# Antibody Fv design against a Streptomyces DUF7574 domain-containing protein

Target: MSYDTNVYYNPGATGLTTVGEVDTDGGYGFDMLVVWQRDEDGALFWATDSGCSCPSPFDACNSPDDLTAITNVREFSSAARGWFREQYSPSMDNRDALERLIRKVQRLAKKLEAAA

Starting Fv, with heavy (HC) and light (LC) chains each numbered sequentially: VH: QVQLTESGPGLVAPSQSLSITCTVSGFSLTKFDIHWVRQPPGKGLEWLVVILATGVPYYNSALKSRLSISKDNSKSQVFLKMNSLQTDDTAMYYCARLRTRDYWGQGTTLTVSS VL: DIELTQSPATLSVTPGDSVSLSCRASQSVNYGLHWYQQKSHESPRLLIKYADDLMSGIPSRFSGSGSGTDFTLSINSVETEDFGMYFCQQGYNYPWTFGGGTKLEIK

In silico complex, binder last:
Amino acid sequence: MSYDTNVYYNPGATGLTTVGEVDTDGGYGFDMLVVWQRDEDGALFWATDSGCSCPSPFDACNSPDDLTAITNVREFSSAARGWFREQYSPSMDNRDALERLIRKVQRLAKKLEAAA
Amino acid sequence: QVQLTESGPGLVAPSQSLSITCTVSGFSLTKFDIHWVRQPPGKGLEWLVVILATGVPYYNSALKSRLSISKDNSKSQVFLKMNSLQTDDTAMYYCARLRTRDYWGQGTTLTVSS
Amino acid sequence: DIELTQSPATLSVTPGDSVSLSCRASQSVNYGLHWYQQKSHESPRLLIKYADDLMSGIPSRFSGSGSGTDFTLSINSVETEDFGMYFCQQGYNYPWTFGGGTKLEIK
Repeated sequence: MSYDTNVYYNPGATGLTTVGEVDTDGGYGFDMLVVWQRDEDGALFWATDSGCSCPSPFDACNSPDDLTAITNVREFSSAARGWFREQYSPSMDNRDALERLIRKVQRLAKKLEAAA
Repeated sequence: QVQLTESGPGLVAPSQSLSITCTVSGFSLTKFDIHWVRQPPGKGLEWLVVILATGVPYYNSALKSRLSISKDNSKSQVFLKMNSLQTDDTAMYYCARLRTRDYWGQGTTLTVSS
Repeated sequence: DIELTQSPATLSVTPGDSVSLSCRASQSVNYGLHWYQQKSHESPRLLIKYADDLMSGIPSRFSGSGSGTDFTLSINSVETEDFGMYFCQQGYNYPWTFGGGTKLEIK
């Protein structure tokens, strides 16, 4: 029996743990940014996805290979803030959530570097 | 606005089957998973089942043989069925959307009594 | 299944006290641990997701910490509206599980 290996809906099946997410859509479509950590080594990954109603988020993403590795936290922070500026209906709550996620990624990346 | 509402039979005899419906509005069942959680009187929360946005279900291990879940995306409805009811299935039953931000129904009480 | 053990079962405090509630997982859940509050006759409410992400609209006196197997919910200067039940929940692997809860009550 096979189960869904989609990184967004069932990240544990792909060796990933969700660290945080931001979704700027109202619930019928999606426009989101997600960060994952790989269970094995703590490496960080992110992706964005957007769509109109019907298709599920990240429907083609089934492993870390389908995501973008975070190897430079400043580049990630810049890209994430750039993504947010282009959102259709941003809110202060979503802006605050994004900034909290960026700070969490900074902490996790520093911790990963220290362990190396 | 996001809303979830449970509806069920209220009172059922032992050994019979339960059917509860969760009706949602304000979001798409093709985007969000729907969870069922129950709470016996005076006790904690027990996770029962999810139906993923994709339609894939996952069940509580102890209850898996008695549970089934399905949905109708076009009607915005999720259906929970539980067989072979016993008195310790007496509880408040919630449906919830727990991804990103949580939304809970108000719950529907099931009493299993002879 | 991943078992979550909450302690203490009951915590009696006076408003203004600061408290910590513990949740221990039987195996690592990384950051996939969430905290809920439930007041009498109400549905649960998410306070913190992914171990330390405070939800919008939740007072800053609440905070979460930990990763892996040991997690803490802290409340700085408990207020009268904070009394009720607190549950941890792991969303790392299906089947999801809740802890048994901690009751926060007035001394």

All structures and binding outcomes were computed, and none was tested experimentally.

## Round 1

The HC T30N/T54N, LC G32L variant was dropped, with far worse predicted binding than the starting design. HC N30 stayed peripheral, HC N54 met target Y3, and LC L32 lay against target T17 and T18. These added contacts did not explain the decline, although leucine may have suited the polar threonines poorly.

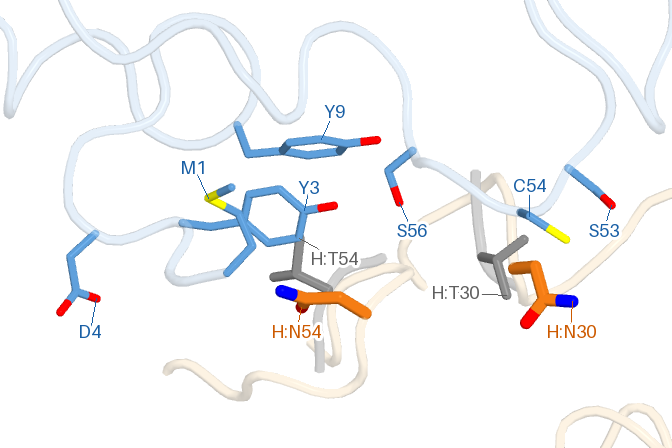
HC T30N/T54N near target Y3, S53 and S56, with old side chains gray, new ones orange and target residues blue. Each close-up shows one of several predicted models, with close polar atoms joined by dashes; the discussion ignores those that don't recur across predictions.

## Round 2

Predicted affinity for HC D33N, LC Y50L/D53G was severely compromised, and the complex could not be modelled reliably. HC D33 had rested against target Y9, while LC D53 had lacked a stable partner. LC Y50 in CDR-L2 had covered target T18–G20 and hydrogen-bonded to E21. Losing its broad ring and hydroxyl was a plausible cause, though it was not tested alone.

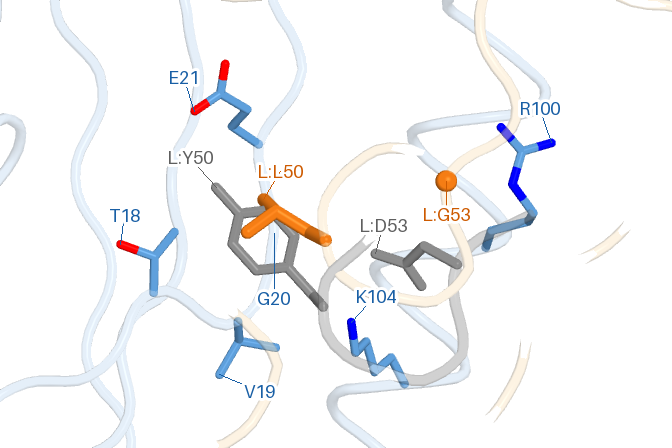
LC Y50L/D53G with target T18–E21, R100 and K104.

## Round 3

The modelled interface after HC F27W/T30F/F32W was plausibly less stable. In CDR-H1, F30 gained contact with target S53 and a backbone hydrogen bond to S56, but both tryptophans only grazed the target. The larger rings may have strained the loop while burying little surface.

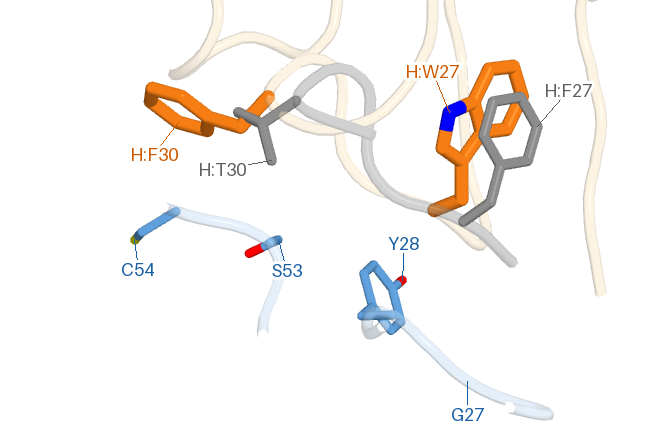
HC F27W/T30F beside target G27, Y28, S53 and C54.

## Round 4

The prediction for HC T100V, LC V29T/N93P was that binding went down. Previously peripheral, HC position 100 now met target D23 and LC position 93 met target N10, while LC position 29 stayed marginal. LC Y92 lost its contact with target T17 and its hydrogen bond to D39, perhaps because the neighboring proline reshaped CDR-L3.

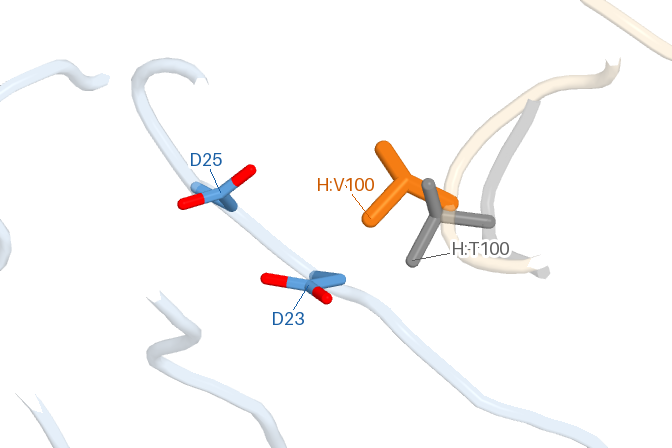
HC T100V near target D23 and D25, with the old binder overlaid on the new pose.

## Round 5

HC F27V/T30V/D33S likely disfavored complex formation in the model. HC V27 stayed peripheral, and HC V30 reached target S53 and S56, as phenylalanine had. The shorter HC S33 largely lost contact with target Y9, which may have outweighed that gain.

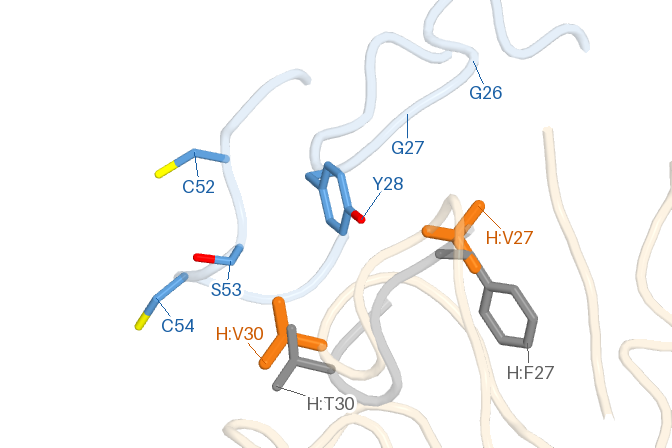
HC F27V/T30V beside target G27, Y28, S53 and C54.

## Round 6

The LC N30G/Y31F/G32N variant was predicted to bind better and was kept as the best design so far. In CDR-L1, G30 gave up hydrogen bonds to target T17 and D39. LC F31 retained contact with target K104 and L108, added V19, and bonded to T17 through its backbone.

Where glycine had only brushed the target, LC N32 hydrogen-bonded to T17 and to the side chain and backbone of T18. A compact amide, able to donate and accept hydrogen bonds, plausibly suited this strand, although the changes shared the credit.

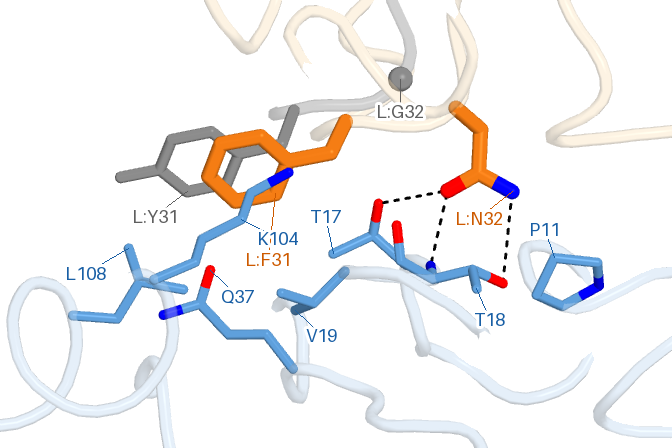
LC Y31F/G32N with target T17–V19, K104 and L108.

## Round 7

Computed affinity for HC G26D/T100Y, LC Y92R was compromised. HC D26 lost glycine's faint contacts, while HC Y100 extended from target D23 to F30 and M32. LC R92 formed a salt bridge with target D39 but lacked tyrosine's contact with T17 and backbone bond to G12. The charge pair may not have repaid the loss of the ring's fit.

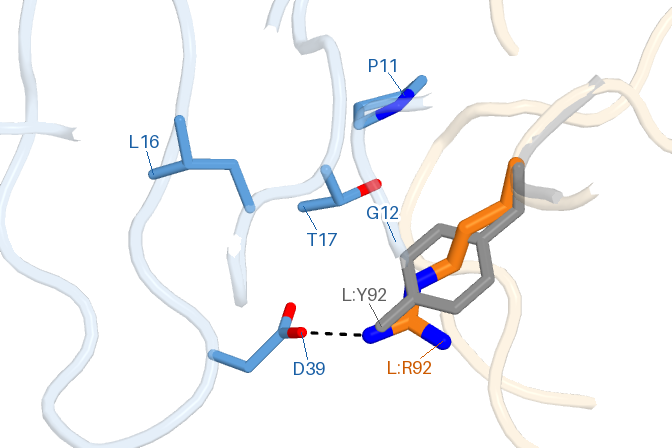
LC Y92R with target G12, T17 and D39.

## Round 8

The interface after LC D53E was predicted to be less stable. Glutamate preserved the salt bridge to target R100, yet HC F32, L52 and V56 lost contacts with target G27, Y9 and Y3, respectively. The longer side chain may have shifted the whole Fv, so matching charge alone appeared insufficient.

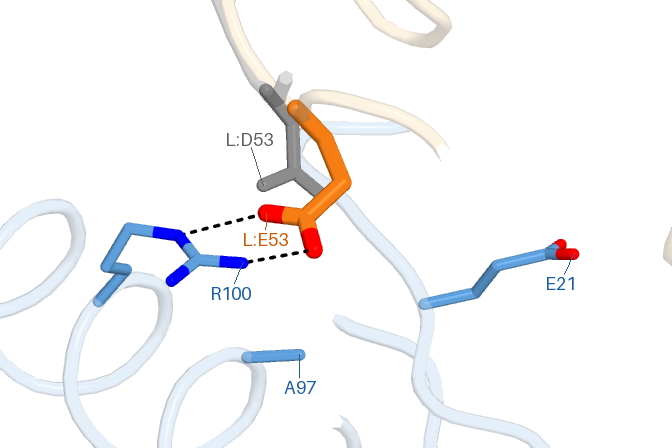
LC D53E near target E21, A97 and R100.

## Round 9

For HC Y58L, predicted binding was up, and this became the best design so far. In CDR-H2, leucine kept the contact with target Y3 but gave up tyrosine's hydrogen bonds to Y3 and D4. The contacts did not explain the gain, which suggested that those bonds were dispensable here.

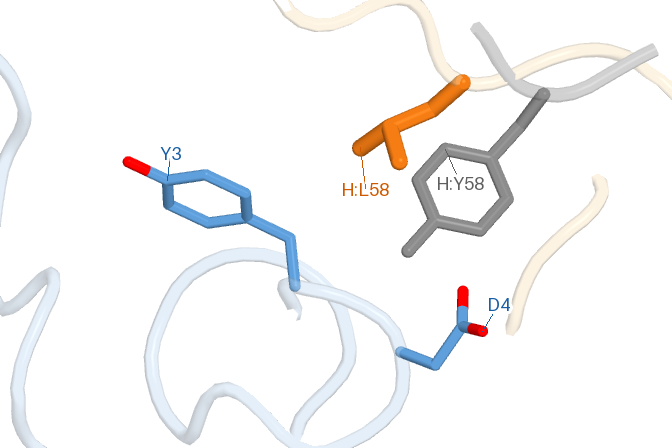
HC Y58L beside target Y3 and D4.

## Round 10

HC L58Y, LC G91N/Y94F likely favored complex formation in the model and became the best design so far. Restoring HC Y58 recovered its bonds to target Y3 and D4. In CDR-L3, N91 made only light contact, and F94 retained tyrosine's contacts with target Y9 and N10, suggesting that the hydroxyl was unnecessary.

LC N93 gained a hydrogen bond to target N10, while CDR-L1 lost its bonds to T17. Since the HC change reversed an earlier gain, the LC pair probably supplied the benefit, though neither was isolated.

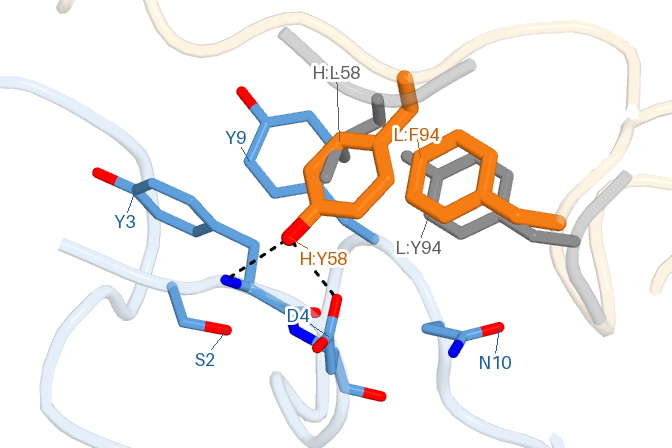
HC L58Y and LC Y94F with target Y3, D4, Y9 and N10.

## Round 11

The LC N32W variant was dropped, as its predicted binding was far worse and no dependable complex emerged. Asparagine had fitted against target T18, bonding to its side chain and backbone. The bulky indole probably could neither fit that space nor reproduce the bonds.

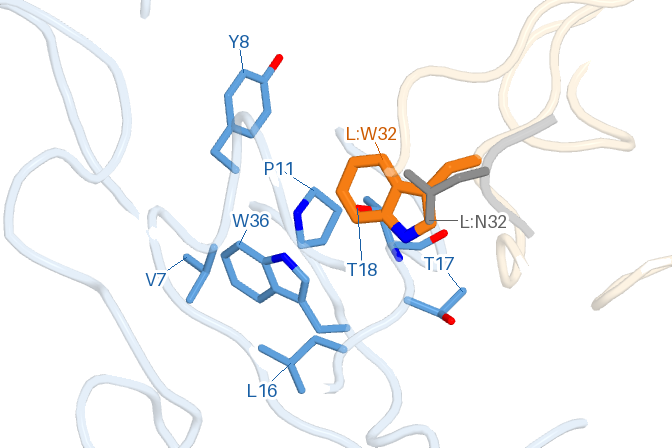
LC N32W overlaid on the earlier design's pose, near target Y8, P11, T17 and T18.

## Round 12

Predicted affinity for HC F32L, LC D53T/S56R was reduced. LC R56 replaced serine's hydrogen bond to target D93 with a salt bridge and also bonded to S91. However, HC L32 lost contact with target G29, and neutral LC T53 lost the salt bridge to R100. These losses may have outweighed the new pairing.

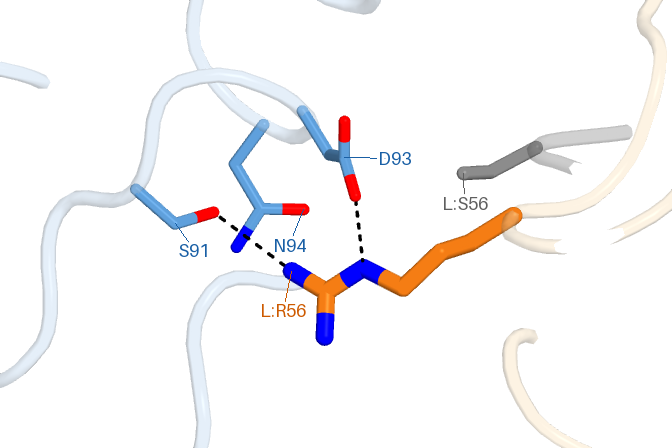
LC S56R near target S91, D93 and N94.

## Round 13

The modelled interface after HC L52F was about as stable as before, so leucine was retained. Both side chains lay against target Y3 and Y9. HC T54 gained a hydrogen bond to target Y3 while HC Y58 lost its bonds to the target backbone, possibly an even exchange.

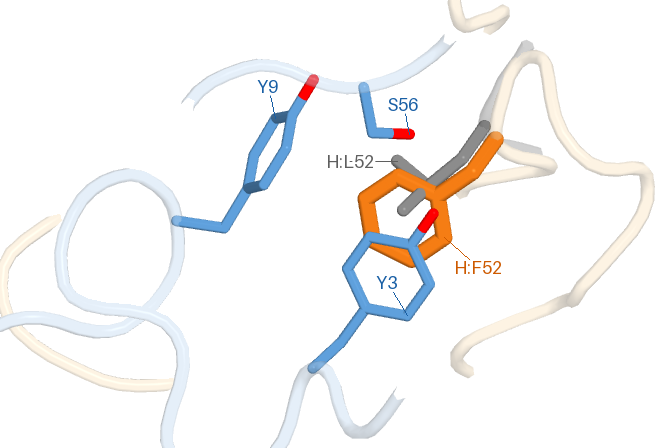
HC L52F with target Y3, Y9 and S56.

## Round 14

The call for HC K31S, LC G30N/N32G was lower predicted binding. HC S31 bonded to the backbone of target Y28 but lost lysine's contact with G29. LC N30 reached target T17 and Q37, whereas LC G32 surrendered the bonds to T18. An amide thus seemed more useful at LC position 32 than at 30, although the HC change clouded the comparison.

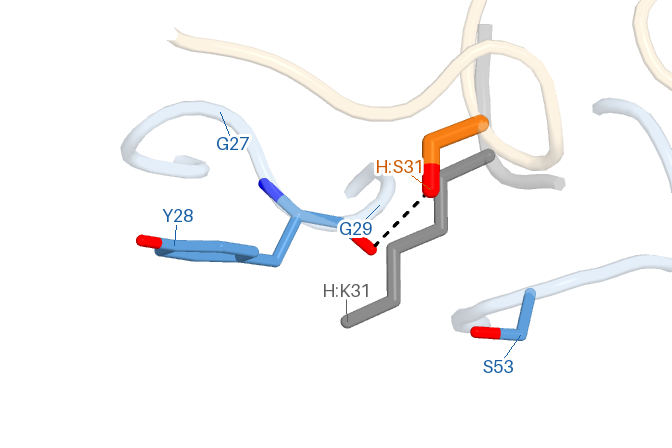
HC K31S beside target G27–G29 and S53.

## Round 15

HC A53G, LC D52N/D53T was predicted to disfavor complex formation. HC position 53 remained marginal. LC N52 reduced the salt bridge with target K104 to a hydrogen bond, and LC T53 lost target R100. Neutralizing the aspartates facing this basic helix was a plausible cause, despite new salt bridges elsewhere to target E21 and D23.

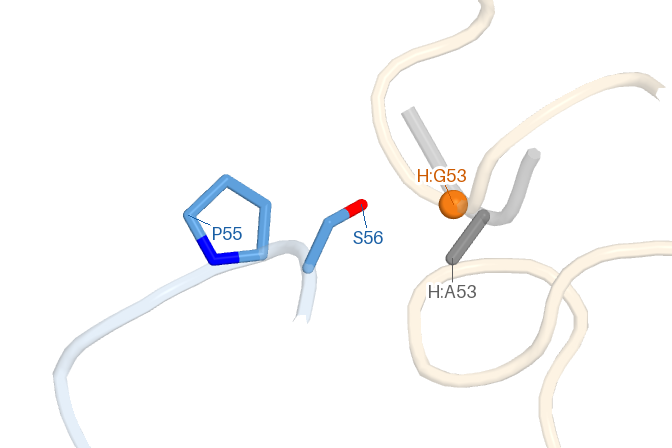
HC A53G near target P55 and S56.

## Round 16

The HC T54M/R99L, LC N32R variant was dropped for far worse predicted binding. HC M54 kept target P55 and added Y3. In CDR-H3, L99 lost all of arginine's contacts with target Y8, F30, M32 and P57, perhaps for lack of reach. LC R32 still bonded to the target T18 side chain, but its backbone partner switched from T18 to Y8. Either of the latter changes could have driven the decline.

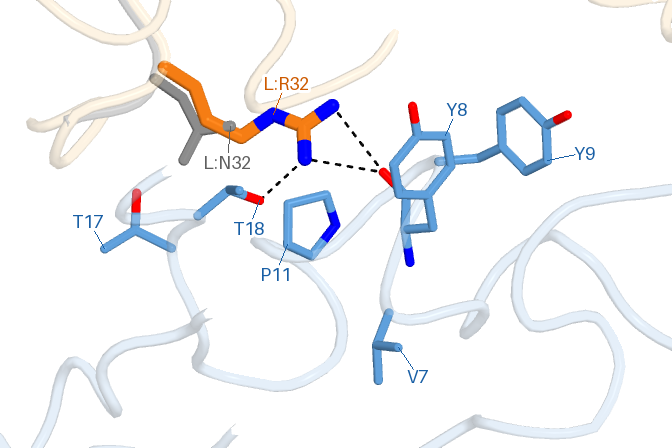
LC N32R with target Y8, P11, T17 and T18.

## Round 17

Computed affinity for HC K31V, LC N32A/F94Y was compromised. HC V31 preserved contact with target Y28 and G29, and LC Y94 with target Y9 and N10. LC A32 could not hydrogen-bond to target T18 as asparagine had, making it the likeliest cause.

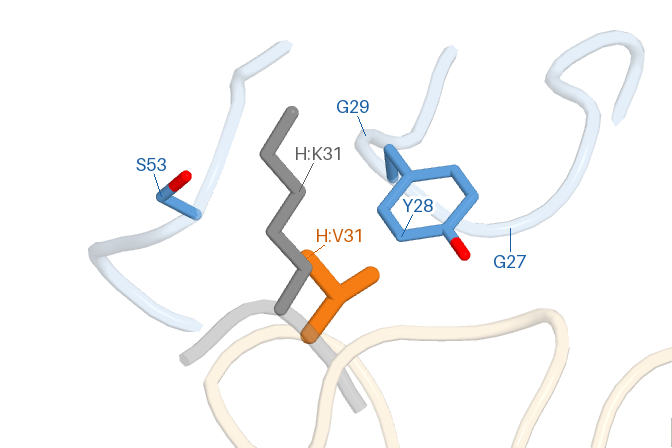
HC K31V beside target G27–G29 and S53.

## Final design and target preferences

The best design overall came from round 10 and differed from the start by LC N30G/Y31F/G32N/G91N/Y94F. Its interface was modelled with confidence, and its predicted binding was far better than that of the starting design.

Final Fv: VH: QVQLTESGPGLVAPSQSLSITCTVSGFSLTKFDIHWVRQPPGKGLEWLVVILATGVPYYNSALKSRLSISKDNSKSQVFLKMNSLQTDDTAMYYCARLRTRDYWGQGTTLTVSS VL: DIELTQSPATLSVTPGDSVSLSCRASQSVGFNLHWYQQKSHESPRLLIKYADDLMSGIPSRFSGSGSGTDFTLSINSVETEDFGMYFCQQNYNFPWTFGGGTKLEIK

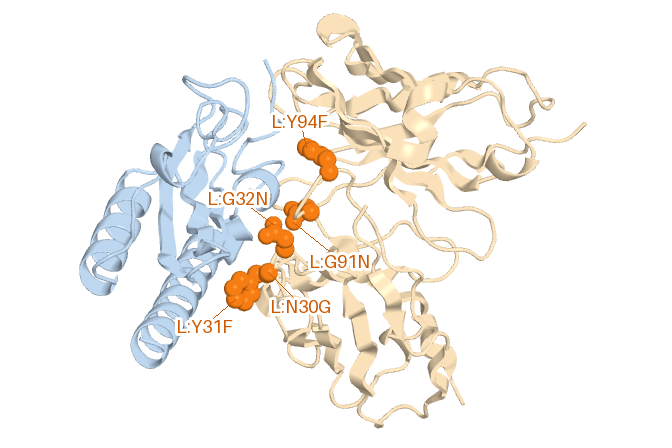
The final complex, with the target pale blue, the binder pale orange and side chains that differ from the start as orange spheres.

The predictions favored a compact amide at LC position 32 to bond with target T18, with aromatic rings around it: LC F31 against target V19, K104 and L108, and LC Y50 along target T18–E21. They also favored aspartates at LC positions 52 and 53 opposite target K104 and R100. In CDR-L3, Y92 spanned target G12 and D39, and F94 covered target Y9 and N10.

On the HC, the preferred designs kept the long R99 side chain against target Y8, F30, M32 and P57, D33 at target Y9, and polar T100 at target E21 and D23. Position 52 accepted leucine or phenylalanine, and position 58 leucine or tyrosine, both facing target Y3.

The predictions argued most directly against tryptophan at LC position 32 and glutamate at LC position 53. Combined changes also cautioned against removing the LC N32 amide, neutralizing the CDR-L2 aspartates, shortening LC Y50 or HC R99, and adding bulk to CDR-H1.